Interviewer: The target is an HPr domain-containing protein from Planctomycetota, and the binder is an antibody Fv, a heavy and a light variable domain.
Target sequence: MAGSEPKVTRTVVVNNCEGVHARAATLIAELVRRFDSRVKLANHSDRVEGTDVLQILSLGAAQGEELVIEATGHDAEKVLEALARLFADSFAEN
Starting design, heavy and light: VH: QVQLVESGGGLIQPGGSLRLSCAASGFTFSSYHMSWVRQAPGKGLEWVSVILTNGQTYYADSVKGRFTISRDNSKNTLYLQMNSLRAEDTAVYYCARLGKKGYTFEYWGQGTLVTVSS VL: QSALTQPPSASGSPGQSVTISCTGTSSDIGGYDSVSWYQQHPGKAPKLMIYEVSKRPSGVPDRFSGSKSGNTASLTVSGLQAEDEADYYCSSFDSTNVRLVFGGGTKLTVL

Computed backbone of the complex, before any changes:
């Protein structure tokens, strides 16, 4: 019996010109809170909680940068798909 | 073990400028978001500003455009540059370290008093 | 006015329980588990008593407890003692404005 659930991961690209700024970080955190899975976002140097707007902002993710989204929980695939759509839609921005 | 020591407070006229410093020790300074919180005499706590580990900054509406938070990780020091001071900026200014989890003010200095009086 | 609403005062006798409320909105208290509570004695810096709604840092007695329901957070001080007489502030993250906010404070008097 496993002591922990495996991580499900997905790479996303920041497409919007302003990057992961305050509104984008808030949308990410609000989306993640709708699911039961624990979510983290990572760049080359940092791994942050997907529910913490200040941590997400501290990633400094700019247009063209990749982030790895990690999820653990029963709805992990669903939250990753929702986040992938949010990034692909450029947080409903240009 | 964690220690935050504010300095630079004093008496200043309206329209003046003042720079506050907060010397930090007992922890890896660069790994924490840092904040200023103020308290006017006899009043409640008011969040002023935060600076993130990557240097990004956020401000309360009451101070935007007048105050600048900064940090020097090589000196373990947090700063607050206050310009265009007003009487309502009179307060004790606390330096605070945010927790790595949640949105908490885990450790506080003893504060430095800024009095803006005409 | 303060972003979060607290009663200006509360009181109780030694050994009783007192609950202090903190009401915000769905963008702060209701939306996140970011509520923290601070105790401040006269002339002193605030001290963290509760974080993440209901968690106690090391060294805080278990007679201090926190909870929330909807947009209202509560701090309960049970077994009230004279040294609990202080000002108490709630705090939360406000996602709408991307800022940290405090309640107006509650003066707790031990009778």
């Amino acid at each position: 019996m496993a002591g922990s659930e495996p991580k499900v991961t997905r790479t996303v690209v920041v497409n919007n010109c302003e990057g992961v700024h305050a509104r984008a970080a808030t949308l990410i955190a609000e989306l993640v809170r709708r699911f039961d899975s624990r979510v983290k976002l990572a760049n080359h140097s940092d791994r942050v909680e997907g529910t913490d707007v200040l941590q997400i902002l501290s990633l400094g993710a700019a247009q063209g940068e990749e982030l790895v989204i990690e999820a653990t929980g029963h709805d992990a695939e669903k939250v990753l798909e929702a986040l992938a759509r949010l990034f692909a839609d450029s947080f409903a921005e240009n | 073990q964690v220690q935050l020591v504010e300095s630079g407070g004093g008496l200043i006229q309206p329209g003046g400028s003042l720079r506050l410093s907060c010397a930090a020790s007992g922890f890896t300074f660069s790994s924490y978001h840092m904040s200023w919180v103020r308290q006017a005499p006899g009043k409640g706590l008011e969040w002023v500003s935060v600076i993130l580990t990557n240097g990004q900054t956020y401000y309360a509406d009451s101070v935007k455009g007048r105050f600048t938070i900064s940090r020097d990780n090589s000196k373990n020091t947090l700063y607050l540059q206050m310009n265009s001071l007003r009487a309502e900026d009179t307060a004790v200014y606390y330096c605070a370290r945010l927790g790595k989890k949640g949105y908490t003010f885990e450790y506080w200095g003893q504060g430095t008093l800024v009095t803006v009086s005409s | 006015q303060s972003a979060l609403t607290q009663p200006p005062s509360a009181s109780g006798s030694p050994g009783q329980s007192v609950t202090i409320s903190c009401t915000g909105t769905s963008s702060d208290i209701g939306g996140y588990d970011s509520v923290s509570w601070y105790q401040q004695h006269p002339g002193k810096a605030p001290k963290l008593m509760i974080y993440e709604v209901s968690k106690r840092p090391s060294g805080v007695p278990d007679r201090f407890s926190g909870s929330k329901s909807g947009n209202t957070a509560s701090l309960t001080v049970s077994g009230l003692q004279a040294e609990d007489e202080a000002d108490y502030y709630c705090s939360s993250f406000d996602s709408t404005n991307v800022r940290l906010v405090f309640g107006g404070g509650t003066k707790l008097t031990v009778l």
How does this starting design sit?

Designer: Every structure and binding outcome we discuss comes from a structure prediction model; none is measured. Residues are numbered sequentially along each chain. In the model, the antibody covers two neighbouring stretches of the target. The heavy chain works mainly around target D52 to S58. Heavy L52 lies against L54, L57 and S58, the side chain of heavy N54 bonds to the backbone of S58, and heavy Y103 covers D52 and L54 while its side chain bonds to the backbone of V53. The light chain reaches target A22, T26 and R33, and its F93 also rests on V53 and L54. Light D33 forms a salt bridge with target R33, though light K68 brings a like charge near that arginine. This design is the first reference.

Interviewer: How do heavy L to I at position 98 and heavy K to W at position 100 alter the way the binder recognises the target?

Designer: Recognition is predicted to worsen, so the reference stands. There, heavy L98 only grazes target L54, while K100 uses its backbone to bond with Q55. The mutant has no reliably placed interface to compare. Bulky tryptophan may disturb the loop that presents that backbone bond, but the pair can't be separated.

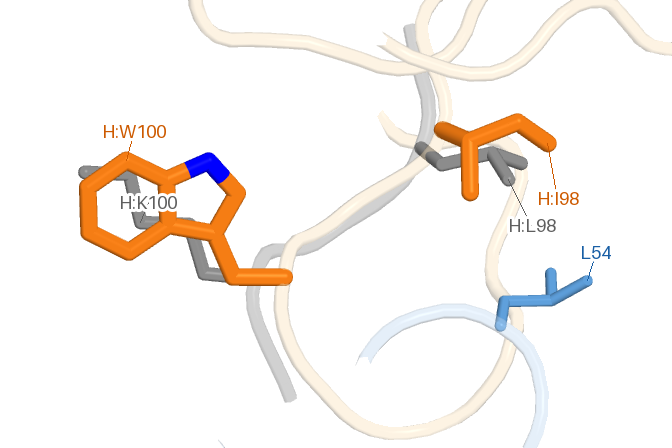
Close-up of heavy K to W at position 100 and heavy L to I at position 98 near target L54, with old side chains in gray, new ones in orange and the target residue in blue. Dashes in these pictures mark polar contacts in a single prediction; only those that persist from model to model count as bonds in the text.

Interviewer: Is binding preserved in the mutant with heavy Q to E at position 56 and heavy G to D at position 102?

Designer: No, the model expects it to be greatly reduced, and neither substitution is kept. In the reference, the Q56 side chain bonds to the backbone of target L57, and G102 just reaches target D52. The mutant's placement is too uncertain to read contacts from. Both substitutions add negative charge, and the one at 102 arrives beside an acidic target residue, which is a plausible cost.

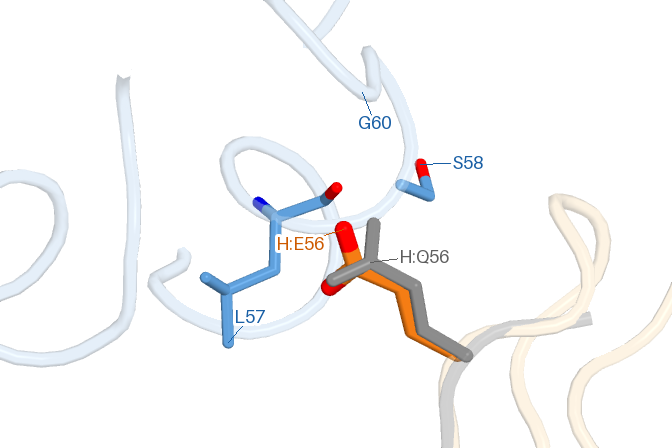
Close-up of heavy Q to E at position 56, laid onto the earlier pose, with target L57, S58 and G60.

Interviewer: Could you give me your best estimate of whether heavy Y to R at position 58 with light F to I at position 93 strengthens, weakens or preserves binding?

Designer: It weakens it badly, by this estimate, and the reference is unchanged. Heavy Y58 lies on target L57, and light F93 covers V53 and L54. The model can't settle on a pose for the mutant. Together the substitutions remove two aromatic rings from a greasy patch and add a charge, which likely suits it poorly.

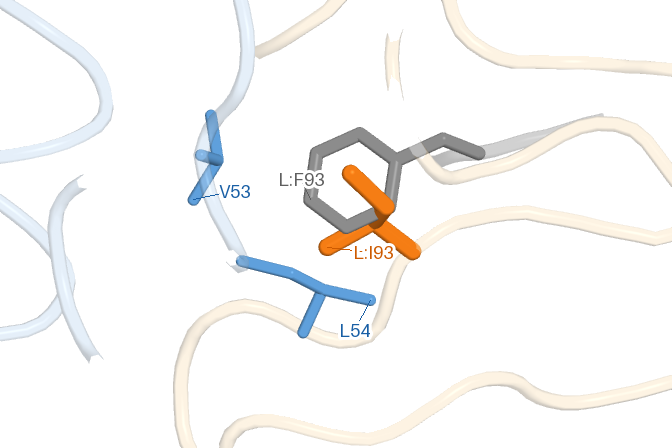
Close-up of light F to I at position 93 with target V53 and L54.

Interviewer: Light Y to F at position 32 and light T to I at position 96: does the pair help or hurt?

Designer: It helps, according to the prediction, and both substitutions go into the new reference. Light Y32 rests on target R33 alone, whereas F32 also covers A29, E30 and V53. Residue 96 has no steady target contact before or after. Losing the hydroxyl makes position 32 more hydrophobic, which probably suits A29 and V53, although I96 could contribute indirectly.

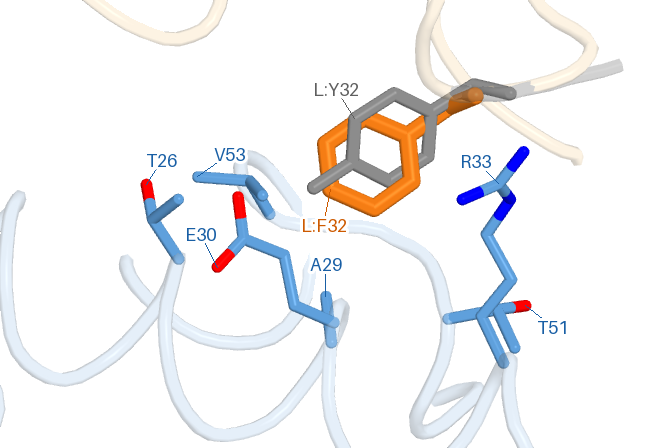
Close-up of light Y to F at position 32 with target T26, A29, E30, R33, T51 and V53.

Interviewer: Any binding penalty from heavy K to R at position 101 plus light G to K at position 30?

Designer: None is predicted; it's a bonus, and both are carried forward. The substituted residues explain little: heavy 101 stays a positive charge near target R38, and light 30 still only brushes R33. Elsewhere, heavy H33 gains hydrogen bonds to Q55 and the backbone of L54, while heavy K100 loses its backbone bond to Q55 and light F32 gives up R33 and V53. The new H33 bonds may outweigh those losses, but that's an inference.

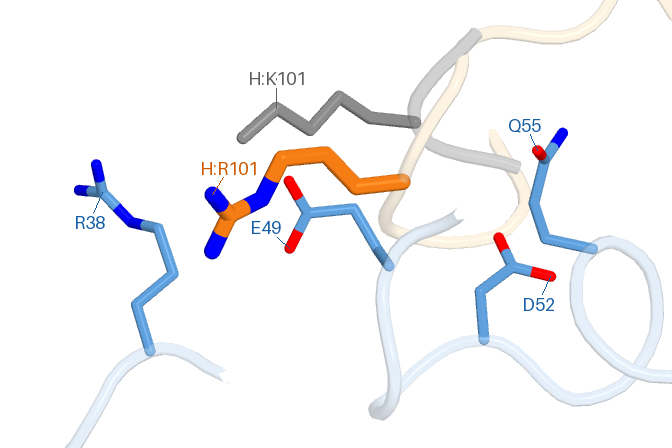
Close-up of heavy K to R at position 101 with target R38, E49, D52 and Q55.

Interviewer: Do light D to N at position 33 and light S to Y at position 95 reduce the binder's affinity for the target?

Designer: Yes, the predicted loss is large, and the reference holds. Light D33 sits against target R33, and S95 against T26. In the mutant, N33 bonds to E30 and R33, and Y95 spreads over A22, R23 and T26. Yet the whole pose shifts, and heavy H33 loses its bonds to L54 and Q55. Tyrosine's size at 95 may force that shift; losing the acid that faces R33 could matter too.

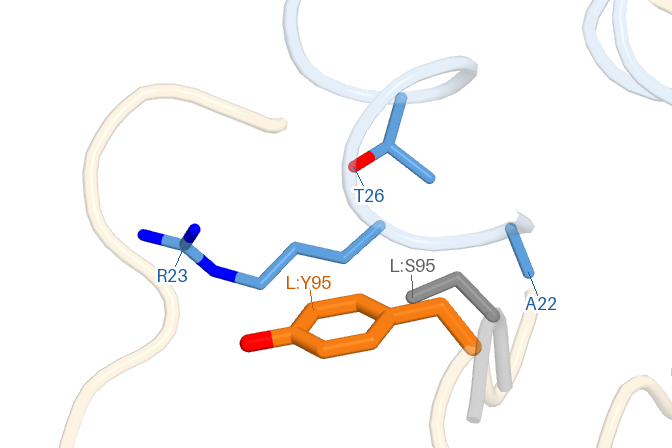
Close-up of light S to Y at position 95, with the old binder laid onto the new pose, and target A22, R23 and T26.

Interviewer: How do heavy N to P at position 54 and heavy Y to F at position 103 alter recognition?

Designer: Recognition is predicted to worsen severely, so neither substitution is adopted. The reference uses the N54 side chain to bond the backbone of target S58, and Y103 to bond the backbones of T51 and V53 while covering D52, V53 and L54. No trustworthy pose emerges for the mutant. Proline and phenylalanine both lack the polar groups behind those bonds, a likely reason for the drop.

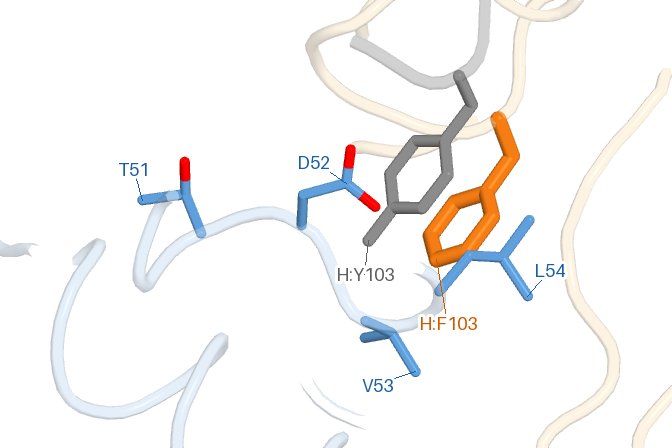
Close-up of heavy Y to F at position 103 with target T51, D52, V53 and L54.

Interviewer: Is binding preserved with heavy T to S at position 53 and light G to L at position 31?

Designer: Not fully; it's predicted to be reduced, and the reference remains. The direct contacts barely change: heavy 53 still skims target S58, and light 31 still bonds through its backbone to R33. Light F32 even regains contact with R33. However, light K68 again comes near that arginine, and this repulsion may be part of the cost. The contacts don't settle the matter.

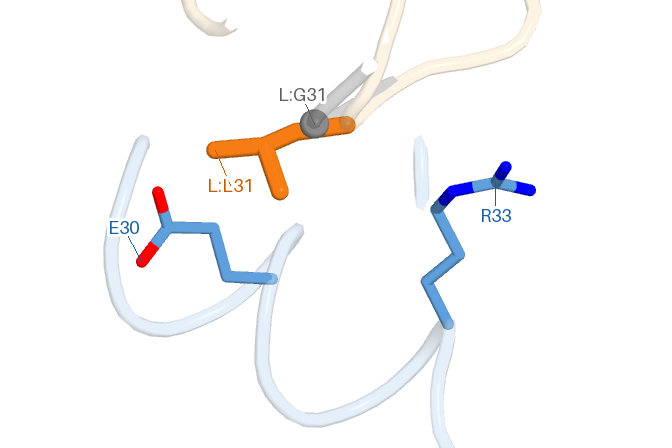
Close-up of light G to L at position 31 with target E30 and R33.

Interviewer: What's your best estimate for heavy T to H at position 53 and heavy Y to G at position 103: stronger, weaker or the same?

Designer: Much weaker, by this estimate, and nothing is carried over. Heavy H53 lightly touches target Q55 as well as S58, but G103 keeps only a faint contact with L54, where Y103 had bonded to T51 and V53. The pose moves, and heavy R101 ends up near R33, another positive charge. Glycine offers neither ring nor hydroxyl, so losing Y103's anchoring is a reasonable suspect.

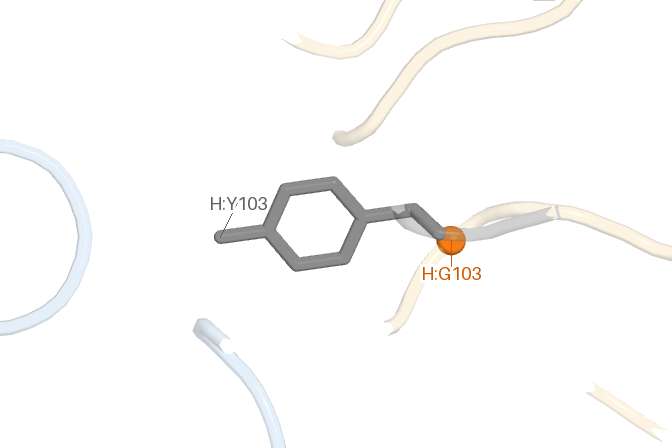
Close-up of heavy Y to G at position 103, with the old binder laid onto the new pose; no target residue is close enough to be drawn.

Interviewer: Heavy Q to N at position 56 and light L to F at position 100: help or hurt?

Designer: They help, in the model's view, and both join the reference. That's despite N56 losing the side-chain bond to the backbone of target L57 and merely grazing that residue. Light 100 only grazes L54 before and after. Heavy H33 also loses its bonds to L54 and Q55. In exchange, light D33 regains its salt bridge with R33, and light F32 covers T26 and V53. That opposite-charge pairing may explain the gain, though neither substitution can be credited alone.

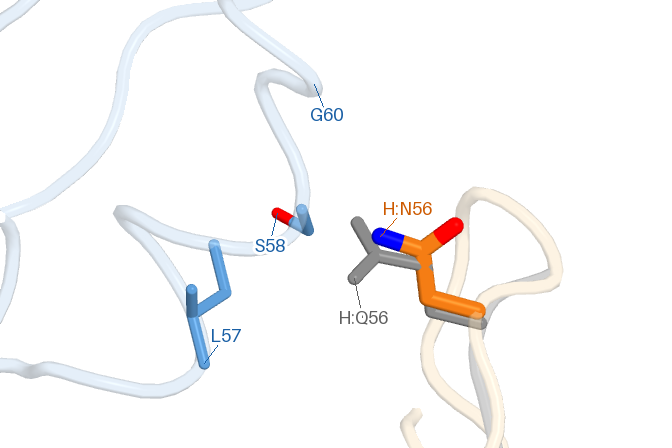
Close-up of heavy Q to N at position 56 with target L57, S58 and G60.

Interviewer: Any penalty from heavy N to D at position 54 with light S to N at position 95?

Designer: Yes, a heavy one is predicted, and the reference stays put. Heavy N54 bonds to the backbone of target S58; light S95 bonds to T26 through both backbone and side chain, and also touches V53. The mutant gives no dependable pose. Aspartate swaps a neutral amide for a charge, and asparagine is bulkier than serine; either could upset a close fit.

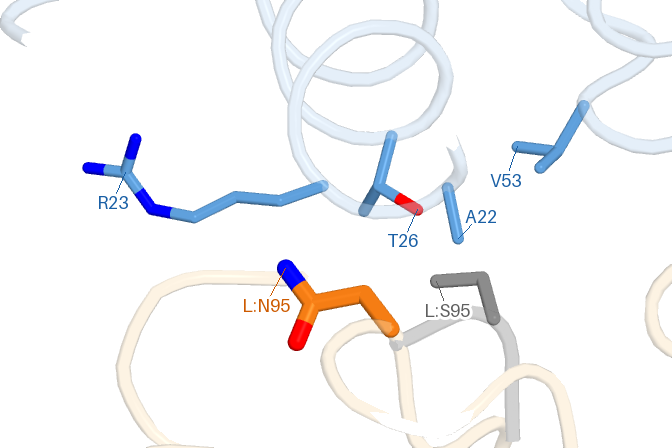
Close-up of light S to N at position 95 with target A22, R23, T26 and V53.

Interviewer: Do light F to Y at position 32 and light F to L at position 93 reduce affinity?

Designer: Yes, by a wide margin in the prediction, so both are dropped. In the reference, light F32 covers target T26, A29, E30 and V53, while F93 covers V53 and L54. The mutant adopts a different pose, with Y32 on A22 and R23, and L93 on A22, L54 and L57. Restoring the hydroxyl at 32 and removing the ring at 93 probably both make the original hydrophobic fit less favourable.

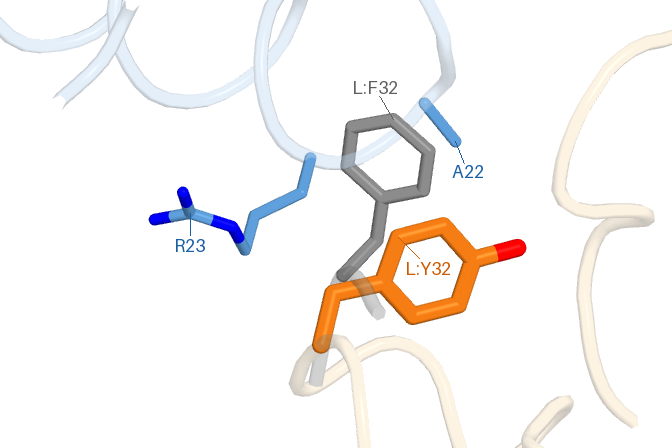
Close-up of light F to Y at position 32, with the old binder laid onto the new pose, and target A22 and R23.

Interviewer: How does pairing heavy Y to R at position 58 with light F to L at position 32 change recognition?

Designer: It's predicted to become far worse, and the reference is kept. Heavy Y58 only skims target L57 here, and R58 finds no steady partner. Light L32 touches A22 alone, where F32 covered four residues. The pose shifts too, costing heavy L52 its contacts with L57 and S58, and N54 its bond to the backbone of S58. Leucine lacks the aromatic ring, which may leave that pocket poorly filled.

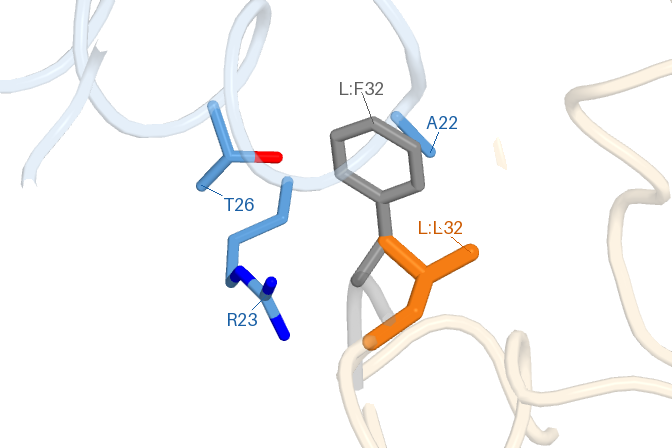
Close-up of light F to L at position 32, with the old binder laid onto the new pose, and target A22, R23 and T26.

Interviewer: Is binding preserved when heavy Y to F at position 103 comes with light F to M at position 100?

Designer: No, a large reduction is predicted, and neither is retained. Heavy Y103 bonds to the backbones of target T51 and V53, whereas light F100 scarcely meets L54. The mutant's pose can't be trusted. Phenylalanine keeps the ring but not the hydroxyl, so the lost bonding is the likelier cause, though the light-chain substitution isn't excluded.

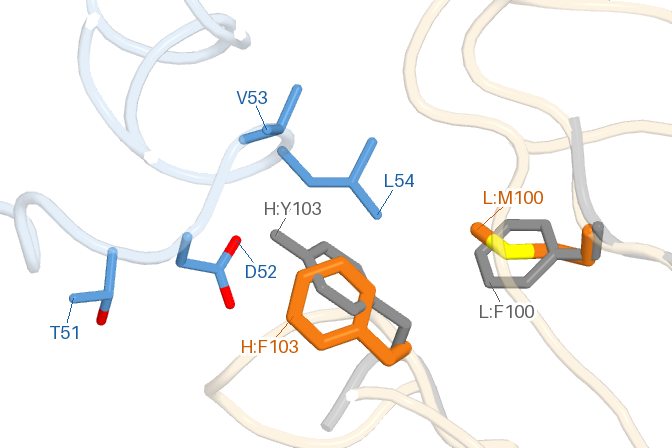
Close-up of heavy Y to F at position 103 and light F to M at position 100, laid onto the earlier pose, with target T51, D52, V53 and L54.

Interviewer: And your best estimate for heavy L to F at position 52 together with light F to D at position 32?

Designer: Binding weakens drastically, by this estimate, so the reference is untouched. Heavy L52 lies across target L54, L57 and S58, and light F32 across T26, A29, E30 and V53. No firm pose comes out for the mutant. An acid at light 32 is a poor match for A29 and V53 and would sit close to acidic E30; the larger ring at heavy 52 may add to the trouble.

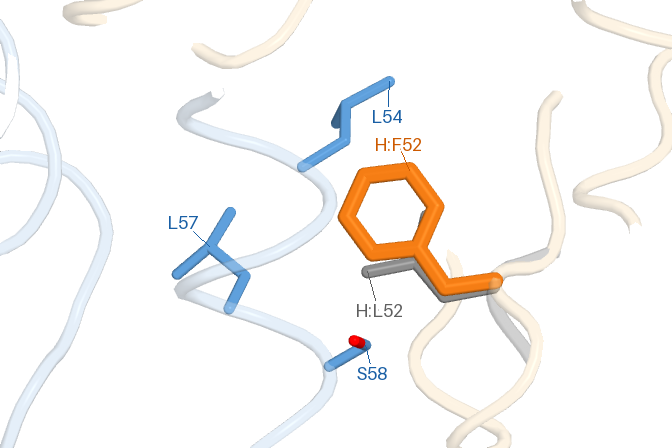
Close-up of heavy L to F at position 52, laid onto the earlier pose, with target L54, L57 and S58.

Interviewer: Heavy Y to W at position 103 and light V to W at position 98: help or hurt?

Designer: They hurt, and severely, according to the model; the reference isn't replaced. Heavy W103 touches only target V53 and makes none of Y103's bonds, while light W98 moves from L57 to L54. The shifted pose gains a salt bridge between heavy R101 and E30, but loses heavy L52's contacts with L57 and S58 and N54's bond to S58. Two larger side chains probably don't fit the original arrangement.

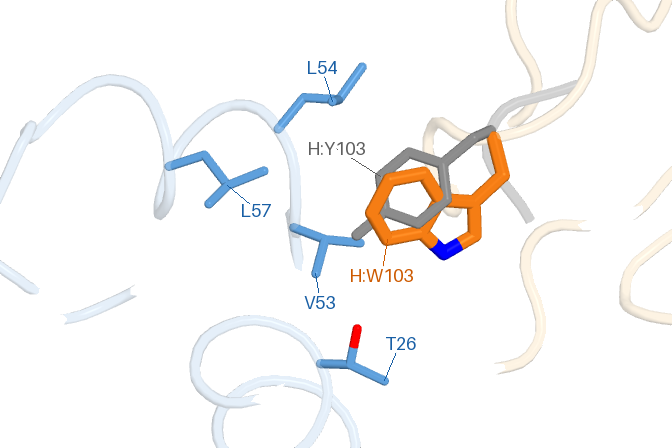
Close-up of heavy Y to W at position 103, with the old binder laid onto the new pose, and target T26, V53, L54 and L57.

Interviewer: So which design comes out on top?

Designer: The reference that includes heavy N56 and light F100. It carries six substitutions: heavy Q to N at 56 and K to R at 101, and light G to K at 30, Y to F at 32, T to I at 96 and L to F at 100. It's predicted to be far better than the starting design, with a confidently modelled interface.
Final design, heavy and light: VH: QVQLVESGGGLIQPGGSLRLSCAASGFTFSSYHMSWVRQAPGKGLEWVSVILTNGNTYYADSVKGRFTISRDNSKNTLYLQMNSLRAEDTAVYYCARLGKRGYTFEYWGQGTLVTVSS VL: QSALTQPPSASGSPGQSVTISCTGTSSDIKGFDSVSWYQQHPGKAPKLMIYEVSKRPSGVPDRFSGSKSGNTASLTVSGLQAEDEADYYCSSFDSINVRFVFGGGTKLTVL

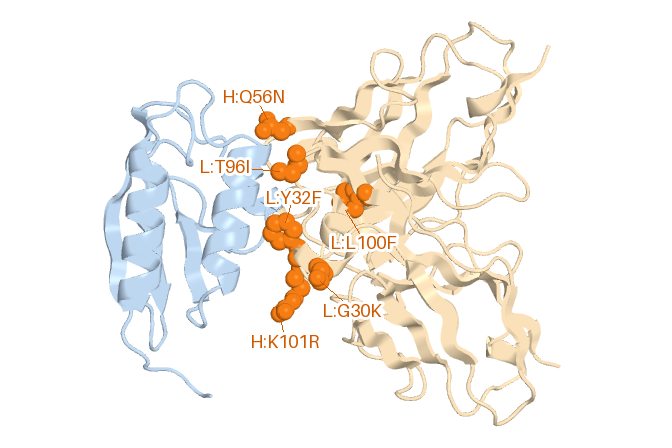
The whole final complex, with the target in pale blue, the binder in pale orange and the side chains that differ from the start as orange spheres.

Interviewer: What does this target want from a binder?

Designer: The predictions favor a hydrophobic surface edged with a few exact polar contacts. On the heavy chain, L52 covers target L54, L57 and S58, and phenylalanine there fares badly in its one pairing. Position 54 favors a neutral side chain that can bond the backbone of S58; proline and aspartate both do poorly. Position 103 favors tyrosine, with ring and hydroxyl together: phenylalanine in two pairings, glycine and tryptophan all fall far behind. Arginine at 58 also fails in two pairings. Position 56 is more forgiving, since asparagine is accepted even without the glutamine's bond, but glutamate fails alongside another added acid.

On the light chain, position 32 favors phenylalanine against T26, A29, E30 and V53; tyrosine, leucine and aspartate each fail there. Position 93 also favors phenylalanine over isoleucine or leucine. Position 95 favors small, polar serine against T26, and 98 a modest aliphatic side chain rather than tryptophan. An acid at 33 suits target R33.

What to avoid, then, is misplaced charge, extra bulk in close-fitting spots, and the loss of a ring or hydroxyl that is doing work. Every substitution here is tested in a pair, so these are leanings rather than isolated effects, and whether any of these designs really binds is unknown.